# A nanobody against an XRE-family helix-turn-helix domain

Let us begin with the surface our nanobody covered: a patch of helices and adjoining loops, where small hydrophobic side chains lay beside an exposed aspartate. It belonged to our target, the helix-turn-helix domain of an XRE-family DNA-binding transcriptional regulator from Nocardiaceae.

The target sequence: MHTTVRTHTLARMSKAPEIKIHHRMRIAREEAGFEQGQLAELVGVSRNTISAAEKGRTAPRRILINAWAVACDVPVDWLITGETQT

The starting nanobody, numbered sequentially along its chain: QVQLQESGGGSVQPGGSLTLSCAASGYTFSSYGAGWFRQAPGKENEGVAAISRSGVSTTYADSVKGRFTISRDNAKDTVYLRMNSLKPEDTAIYYCASRGFSFFTGRVNSYWGQGTQVTVSS

In silico complex, binder last:
Amino acid sequence: MHTTVRTHTLARMSKAPEIKIHHRMRIAREEAGFEQGQLAELVGVSRNTISAAEKGRTAPRRILINAWAVACDVPVDWLITGETQT
Amino acid sequence: QVQLQESGGGSVQPGGSLTLSCAASGYTFSSYGAGWFRQAPGKENEGVAAISRSGVSTTYADSVKGRFTISRDNAKDTVYLRMNSLKPEDTAIYYCASRGFSFFTGRVNSYWGQGTQVTVSS
Repeated sequence: MHTTVRTHTLARMSKAPEIKIHHRMRIAREEAGFEQGQLAELVGVSRNTISAAEKGRTAPRRILINAWAVACDVPVDWLITGETQT
Repeated sequence: QVQLQESGGGSVQPGGSLTLSCAASGYTFSSYGAGWFRQAPGKENEGVAAISRSGVSTTYADSVKGRFTISRDNAKDTVYLRMNSLKPEDTAIYYCASRGFSFFTGRVNSYWGQGTQVTVSS
């Protein structure tokens, strides 16, 4: 019983959904403790711009990514790729 | 209460270098980001550089990228702007800001210093 179930479970878990930049942007804002309006003020854009970027409806330009990372105190490379380099 | 004191400005020839300092007091400096902004006569504030509270992340205006470096020393409650390869268009009053600033607009809402003049001319 145990061996067969374990083998099928491992095969099904070979691919997890990719976490994308818009997911990390939301995580960064929430971990920094900002509401969308607060981050919008710090970054200097509209709240709608923040919302659209977090929903993946727009591809953020590099200047928005950089400002987001500074405001939320996260490494820019992690925001872009999900990886950190020291 | 909250005070930000800029220093290090002056006159320099094109190609020269200056380092600005900003000493913060009256609040927990290490809990907030910091930035440098500048205003030339008759123009609006321009964001120059910003640094996150831990220093892990920085950003720069395109006009200064590669020439200016922002850094901070949280043990000394100080943020710095090292300016190399200065150009006449860098002439402005430079302001340090923390808490309540917006990088894109150069707007400073709550806490900013009185500024230090940087003049770049032949």

Every structure and outcome here was computed, with each predicted complex judged at its interface, and nothing was measured. I will label target residues as such; all others are the binder's.

At the start, CDR2 gathered S52, R53, S54 and V56 around target D73, while S57 and T59 rested against target V70. In CDR3, S102 and F104 reached the region around target G44.

## S57→T + F103→R

The complex between the target and this variant was predicted to hold far less tightly than that of the parent sequence. S57 had lain against target A69 and V70 and hydrogen-bonded to the backbone of target V74, while F103 had only grazed the target. No reliable pose emerged to explain the loss, and the starting design stayed.

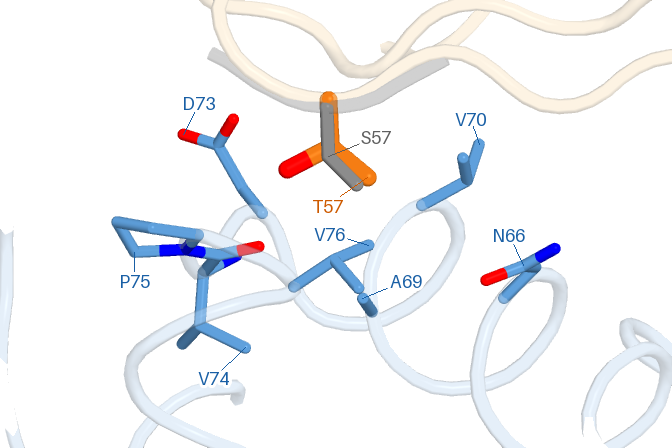
S57→T is laid onto the parent's pose near target A69, V70 and V74, with the old side chain gray, the new one orange and target residues blue. The close-ups each come from a single predicted structure, whose polar contacts are dashed; the discussion ignores those that don't recur across predictions.

## S52→T + G55→Y + S57→G

My guess from the modelling was that these mutations greatly weakened binding, and they were dropped. S52 had hydrogen-bonded to target D73, which G55 brushed. The variant had no dependable placement; added bulk near the aspartate or the missing side chain at 57 might have been responsible.

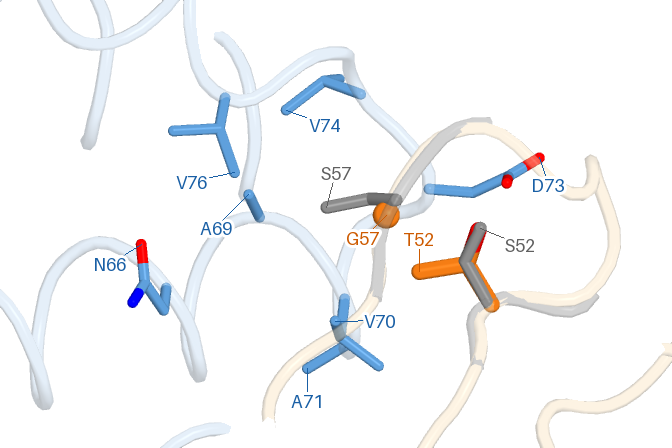
S52→T and S57→G are superimposed on the parent's pose beside target A69, V70 and D73.

## S31→L + G33→S + S57→T

Introducing these mutations was predicted to raise binding, and the variant became the parent sequence. Position 31 made no lasting contact before or after, while S33 now just reached target V70. T57 kept the packing against target A69 and V70 and hydrogen-bonded to the backbone of target V76.

The pose also shifted. R99 gained hydrogen bonds to the backbone of target E41 and L42, and F101 met target F34. In exchange, T59, S102 and F104 let go of target V70, G44 and V43, respectively. The new seating may have mattered, but no single mutation could take the credit.

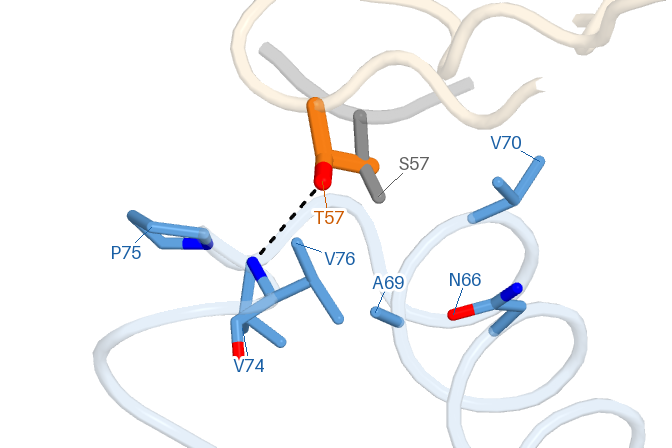
S57→T appears with target A69, V70, V74 and V76.

## A50→T + R99→L

Our calculations indicated that this pair strongly disfavored complex formation, so neither was kept. A50 had sat against target V70, and R99 had bonded to the backbone of target E41 and L42. With no trustworthy pose, I could only suspect crowding at 50 or a hydrophobic leucine facing polar backbone.

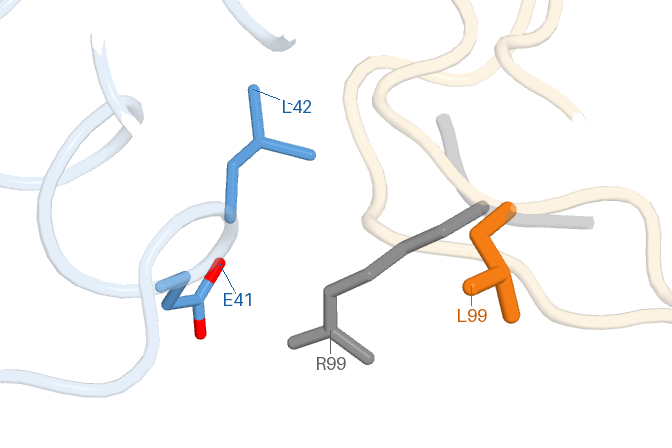
R99→L is shown beside target E41 and L42.

## F103→R

Predicted affinity following F103→R turned out higher, and the mutation joined the parent sequence. Neither side chain touched the target consistently, so the contacts did not explain the gain. Notice that T57 and R103 had fared badly together in the first variant; their effect evidently depended on the rest of the sequence.

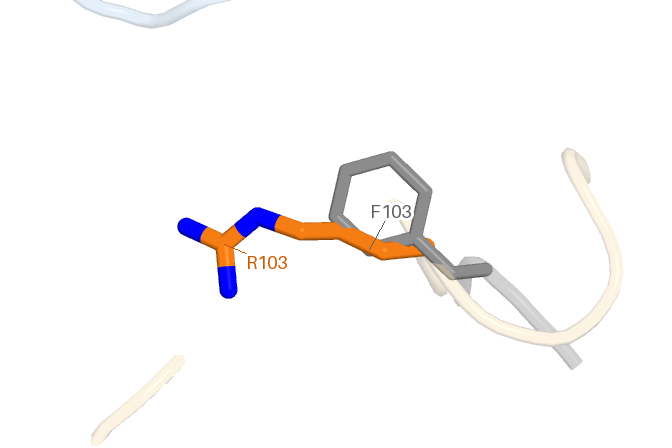
F103→R is shown with no target residue near enough to draw.

## S52→D + R53→Q + R99→L

As far as modelled binding went, this set was severely detrimental and was discarded. S52 had hydrogen-bonded to target D73, R53 had formed a salt bridge with it, and R99 had lain against target L42. The model could not place the variant reliably. Removing a positive charge and adding a negative one beside an aspartate plausibly caused repulsion, though leucine at 99 remained a suspect too.

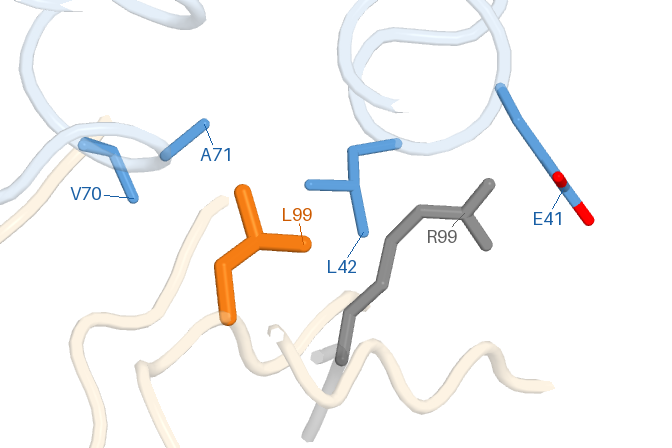
R99→L appears among target E41, L42, V70 and A71.

## V56→R + R99→Y

This variant was predicted to bind much less tightly than the parent sequence, which stayed. V56 had covered target D73, V74 and P75, and R99 had engaged target E41 and L42. No convincing pose remained. Perhaps the long arginine or the rigid ring fitted poorly, but their effects could not be separated.

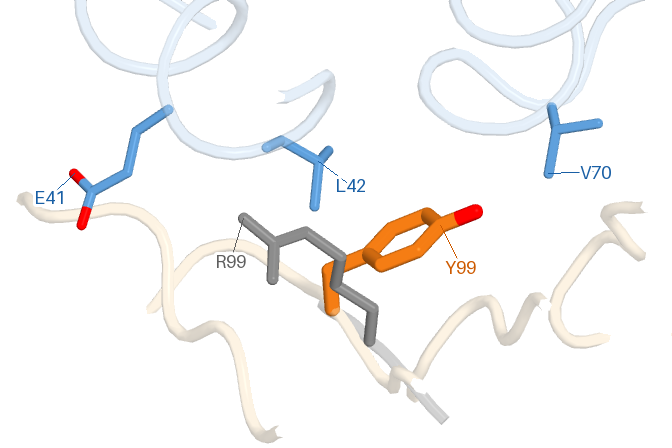
R99→Y is drawn with target E41, L42 and V70.

## S33→R + S54→K + V108→F

My reading of the prediction was that these mutations sharply weakened binding, and none was retained. S33 had skimmed target V70, S54 had hydrogen-bonded to target D73, and V108 had nestled against target E41 and L42. Every replacement was larger, which suggested crowding, though there was no secure pose to check.

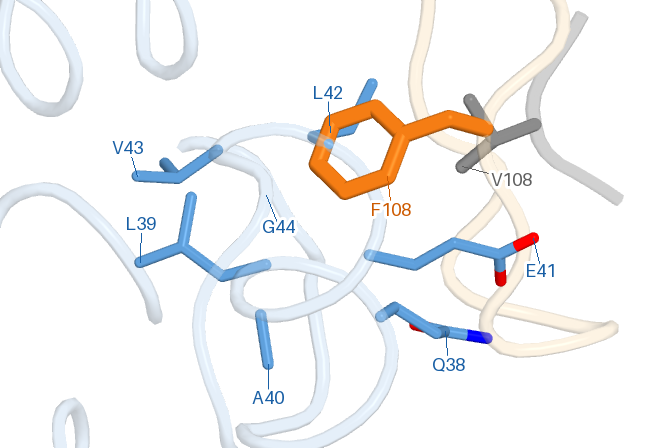
V108→F is overlaid on the parent's pose near target Q38, E41 and L42.

## S54→T

Introducing S54→T was expected to leave binding about the same, and serine stayed. Threonine preserved both the backbone and side-chain hydrogen bonds to target D73 and added some packing against it. The shared hydroxyl probably did the useful work, with the extra methyl merely tolerated.

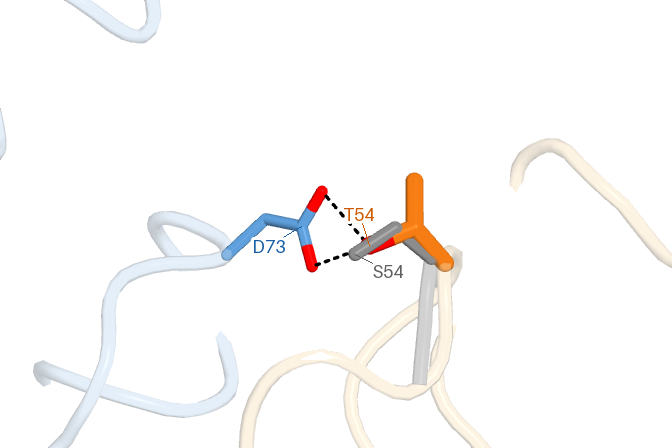
S54→T is shown next to target D73.

## S54→E + T57→E + V108→I

Our calculations indicated that this trio heavily disfavored complex formation, and it was set aside. In the parent, S54 bonded to target D73, T57 bonded to the backbone of target V74 and V76, and V108 touched target E41 and L42. The variant's pose was unresolved, but glutamates so near an aspartate could have repelled it.

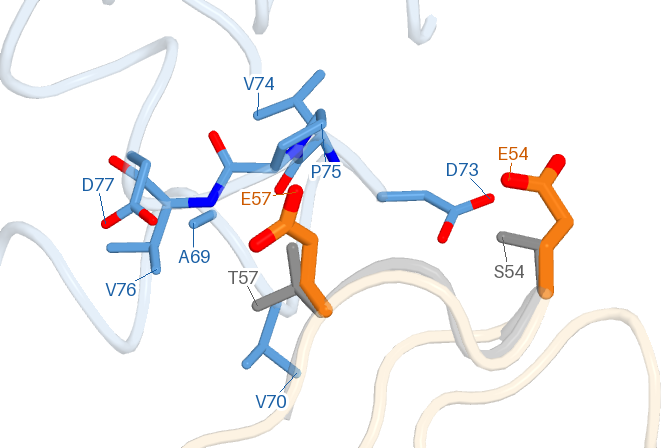
T57→E and S54→E are laid onto the parent's pose near target V70, D73, V76 and D77.

## T57→L

Computed affinity following T57→L turned out far lower, so threonine stayed. T57 had combined packing against target A69 and V70 with hydrogen bonds to the neighboring backbone, and leucine gave no reliable pose. This lone mutation suggested a site suited to a small hydroxyl-bearing residue, since leucine was both bulkier and unable to make those bonds.

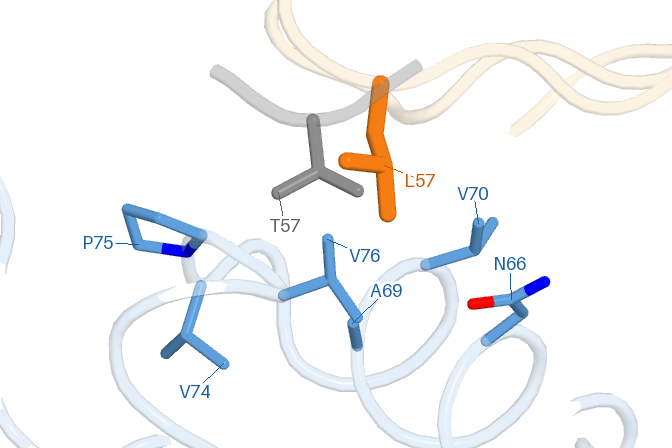
T57→L appears beside target A69, V70, V74 and V76.

## V56→F

As far as predicted binding went, V56→F was roughly neutral and was not carried forward. Where valine had covered target D73, V74 and P75, phenylalanine only grazed the aspartate. R53 traded its salt bridge for a hydrogen bond to the backbone of target A71. S54 lost its backbone bond to target D73, and T57 its bond to target V76. Those contacts seemed replaceable.

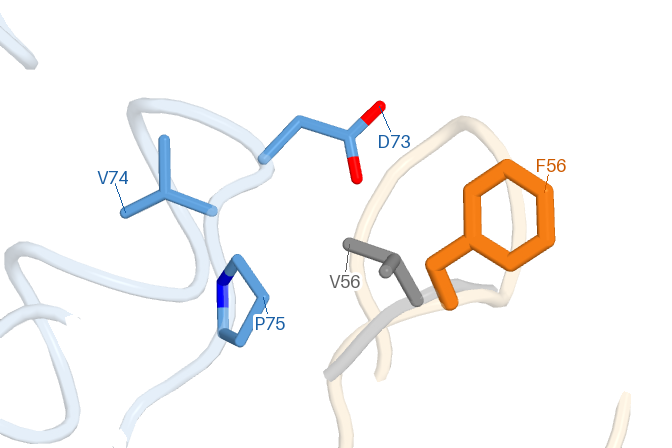
V56→F is drawn with target D73, V74 and P75.

## S52→R + V56→G + T57→R

The complex with this variant was modelled as far weaker, leaving the parent sequence in place. All three original residues had fitted against the stretch from target A69 to V76. No dependable pose survived, and I suspected that arginines were too long for the spaces S52 and T57 had occupied.

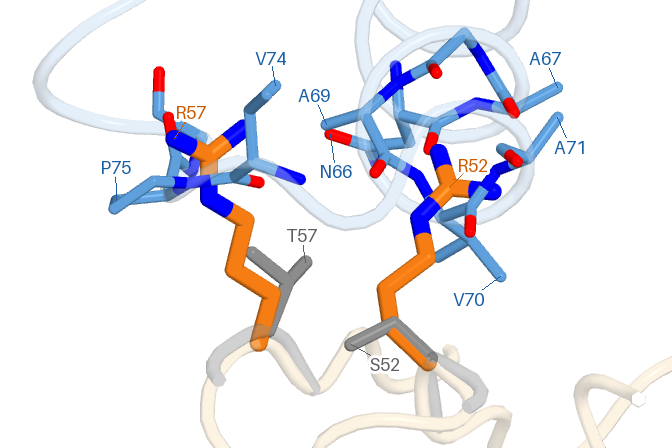
S52→R and T57→R are superimposed on the parent's pose near target A69, V70 and V74.

## V56→I + R99→N

My guess from the calculations was that this pair left binding essentially unchanged, and the parent sequence stayed. I56 kept contact with target D73 and P75 but not target V74, and T57 lost its bond to target V76. N99 gave up arginine's bonds to the target backbone and merely brushed target L42. Arginine at 99 therefore looked dispensable, at least alongside I56.

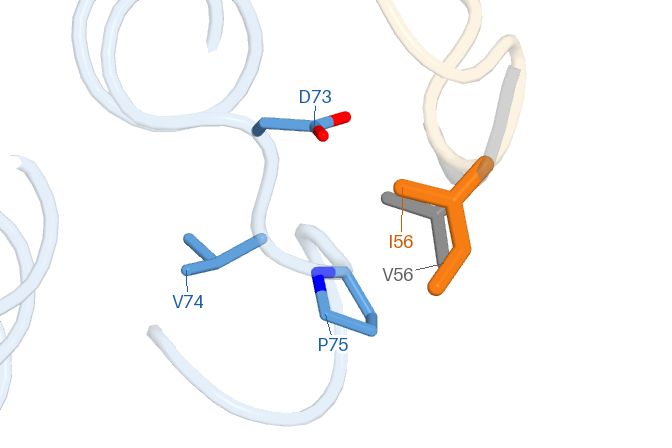
V56→I is shown with target D73, V74 and P75.

## S52→I + R53→A + T57→S

Introducing these mutations was predicted to lower binding drastically, and they were dropped. The variant could not be placed with confidence. Serine at 57 had been workable at the start, so I leaned toward blaming the loss of the polar groups that S52 and R53 had offered target D73.

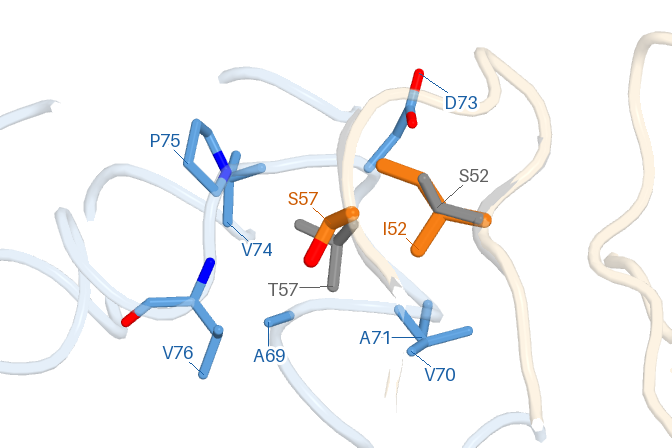
T57→S and S52→I are overlaid on the parent's pose beside target V70, D73 and V74.

## V56→G + R107→T

Our calculations indicated that this pair favored complex formation, and both were kept. G56 surrendered valine's packing and only skimmed target D73, while position 107 had no persistent contact before or after. T59 regained target V70, R53 exchanged its salt bridge for a bond to the backbone of target A71, and T57 lost its bond to target V76. Glycine may have let CDR2 settle differently, but neither mutation was tested alone.

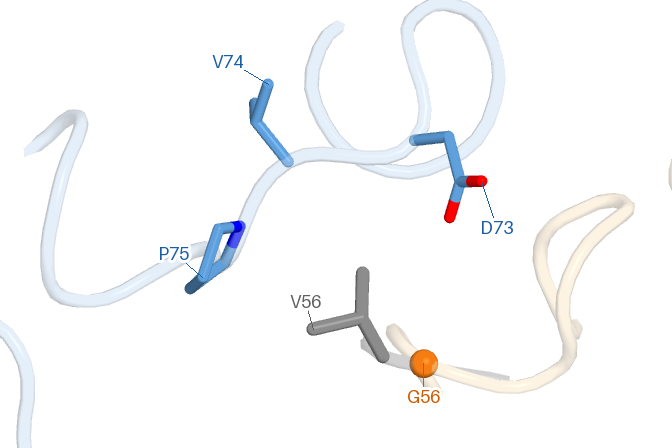
V56→G appears beside target D73, V74 and P75.

## S31→L + G33→S + V56→G + S57→T + F103→R + R107→T

That last variant was the best overall, with a confidently modelled interface and far better predicted binding than the start.

Its sequence: QVQLQESGGGSVQPGGSLTLSCAASGYTFSLYSAGWFRQAPGKENEGVAAISRSGGTTTYADSVKGRFTISRDNAKDTVYLRMNSLKPEDTAIYYCASRGFSRFTGTVNSYWGQGTQVTVSS

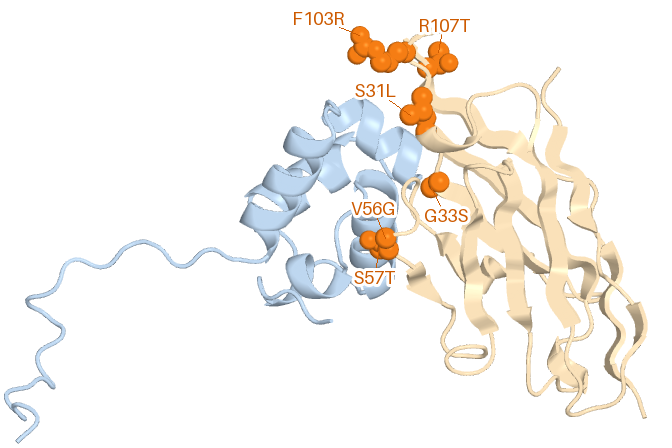
The whole final complex shows the target in pale blue, the binder in pale orange and the side chains changed from the start as orange spheres.

So what did this target want? The predictions favored small hydroxyl-bearing residues around target D73: serine at 52, and serine or threonine at 54. R53 packed alongside, though its salt bridge appeared optional. They also favored compact residues over target V70, namely A50, T57 and T59, with T57 bonding to the backbone of target V74.

On the other side of the interface, F101 met target F34 and Q38, while R99 and V108 covered target E41 and L42. Position 99 also accepted polar asparagine, and position 56 accepted sizes from glycine to phenylalanine.

The predictions argued most directly against leucine at 57. Less certainly, because those mutations came in groups, they argued against bulky or charged residues at 52, 54 and 57, leucine or tyrosine at 99, and larger side chains at 108.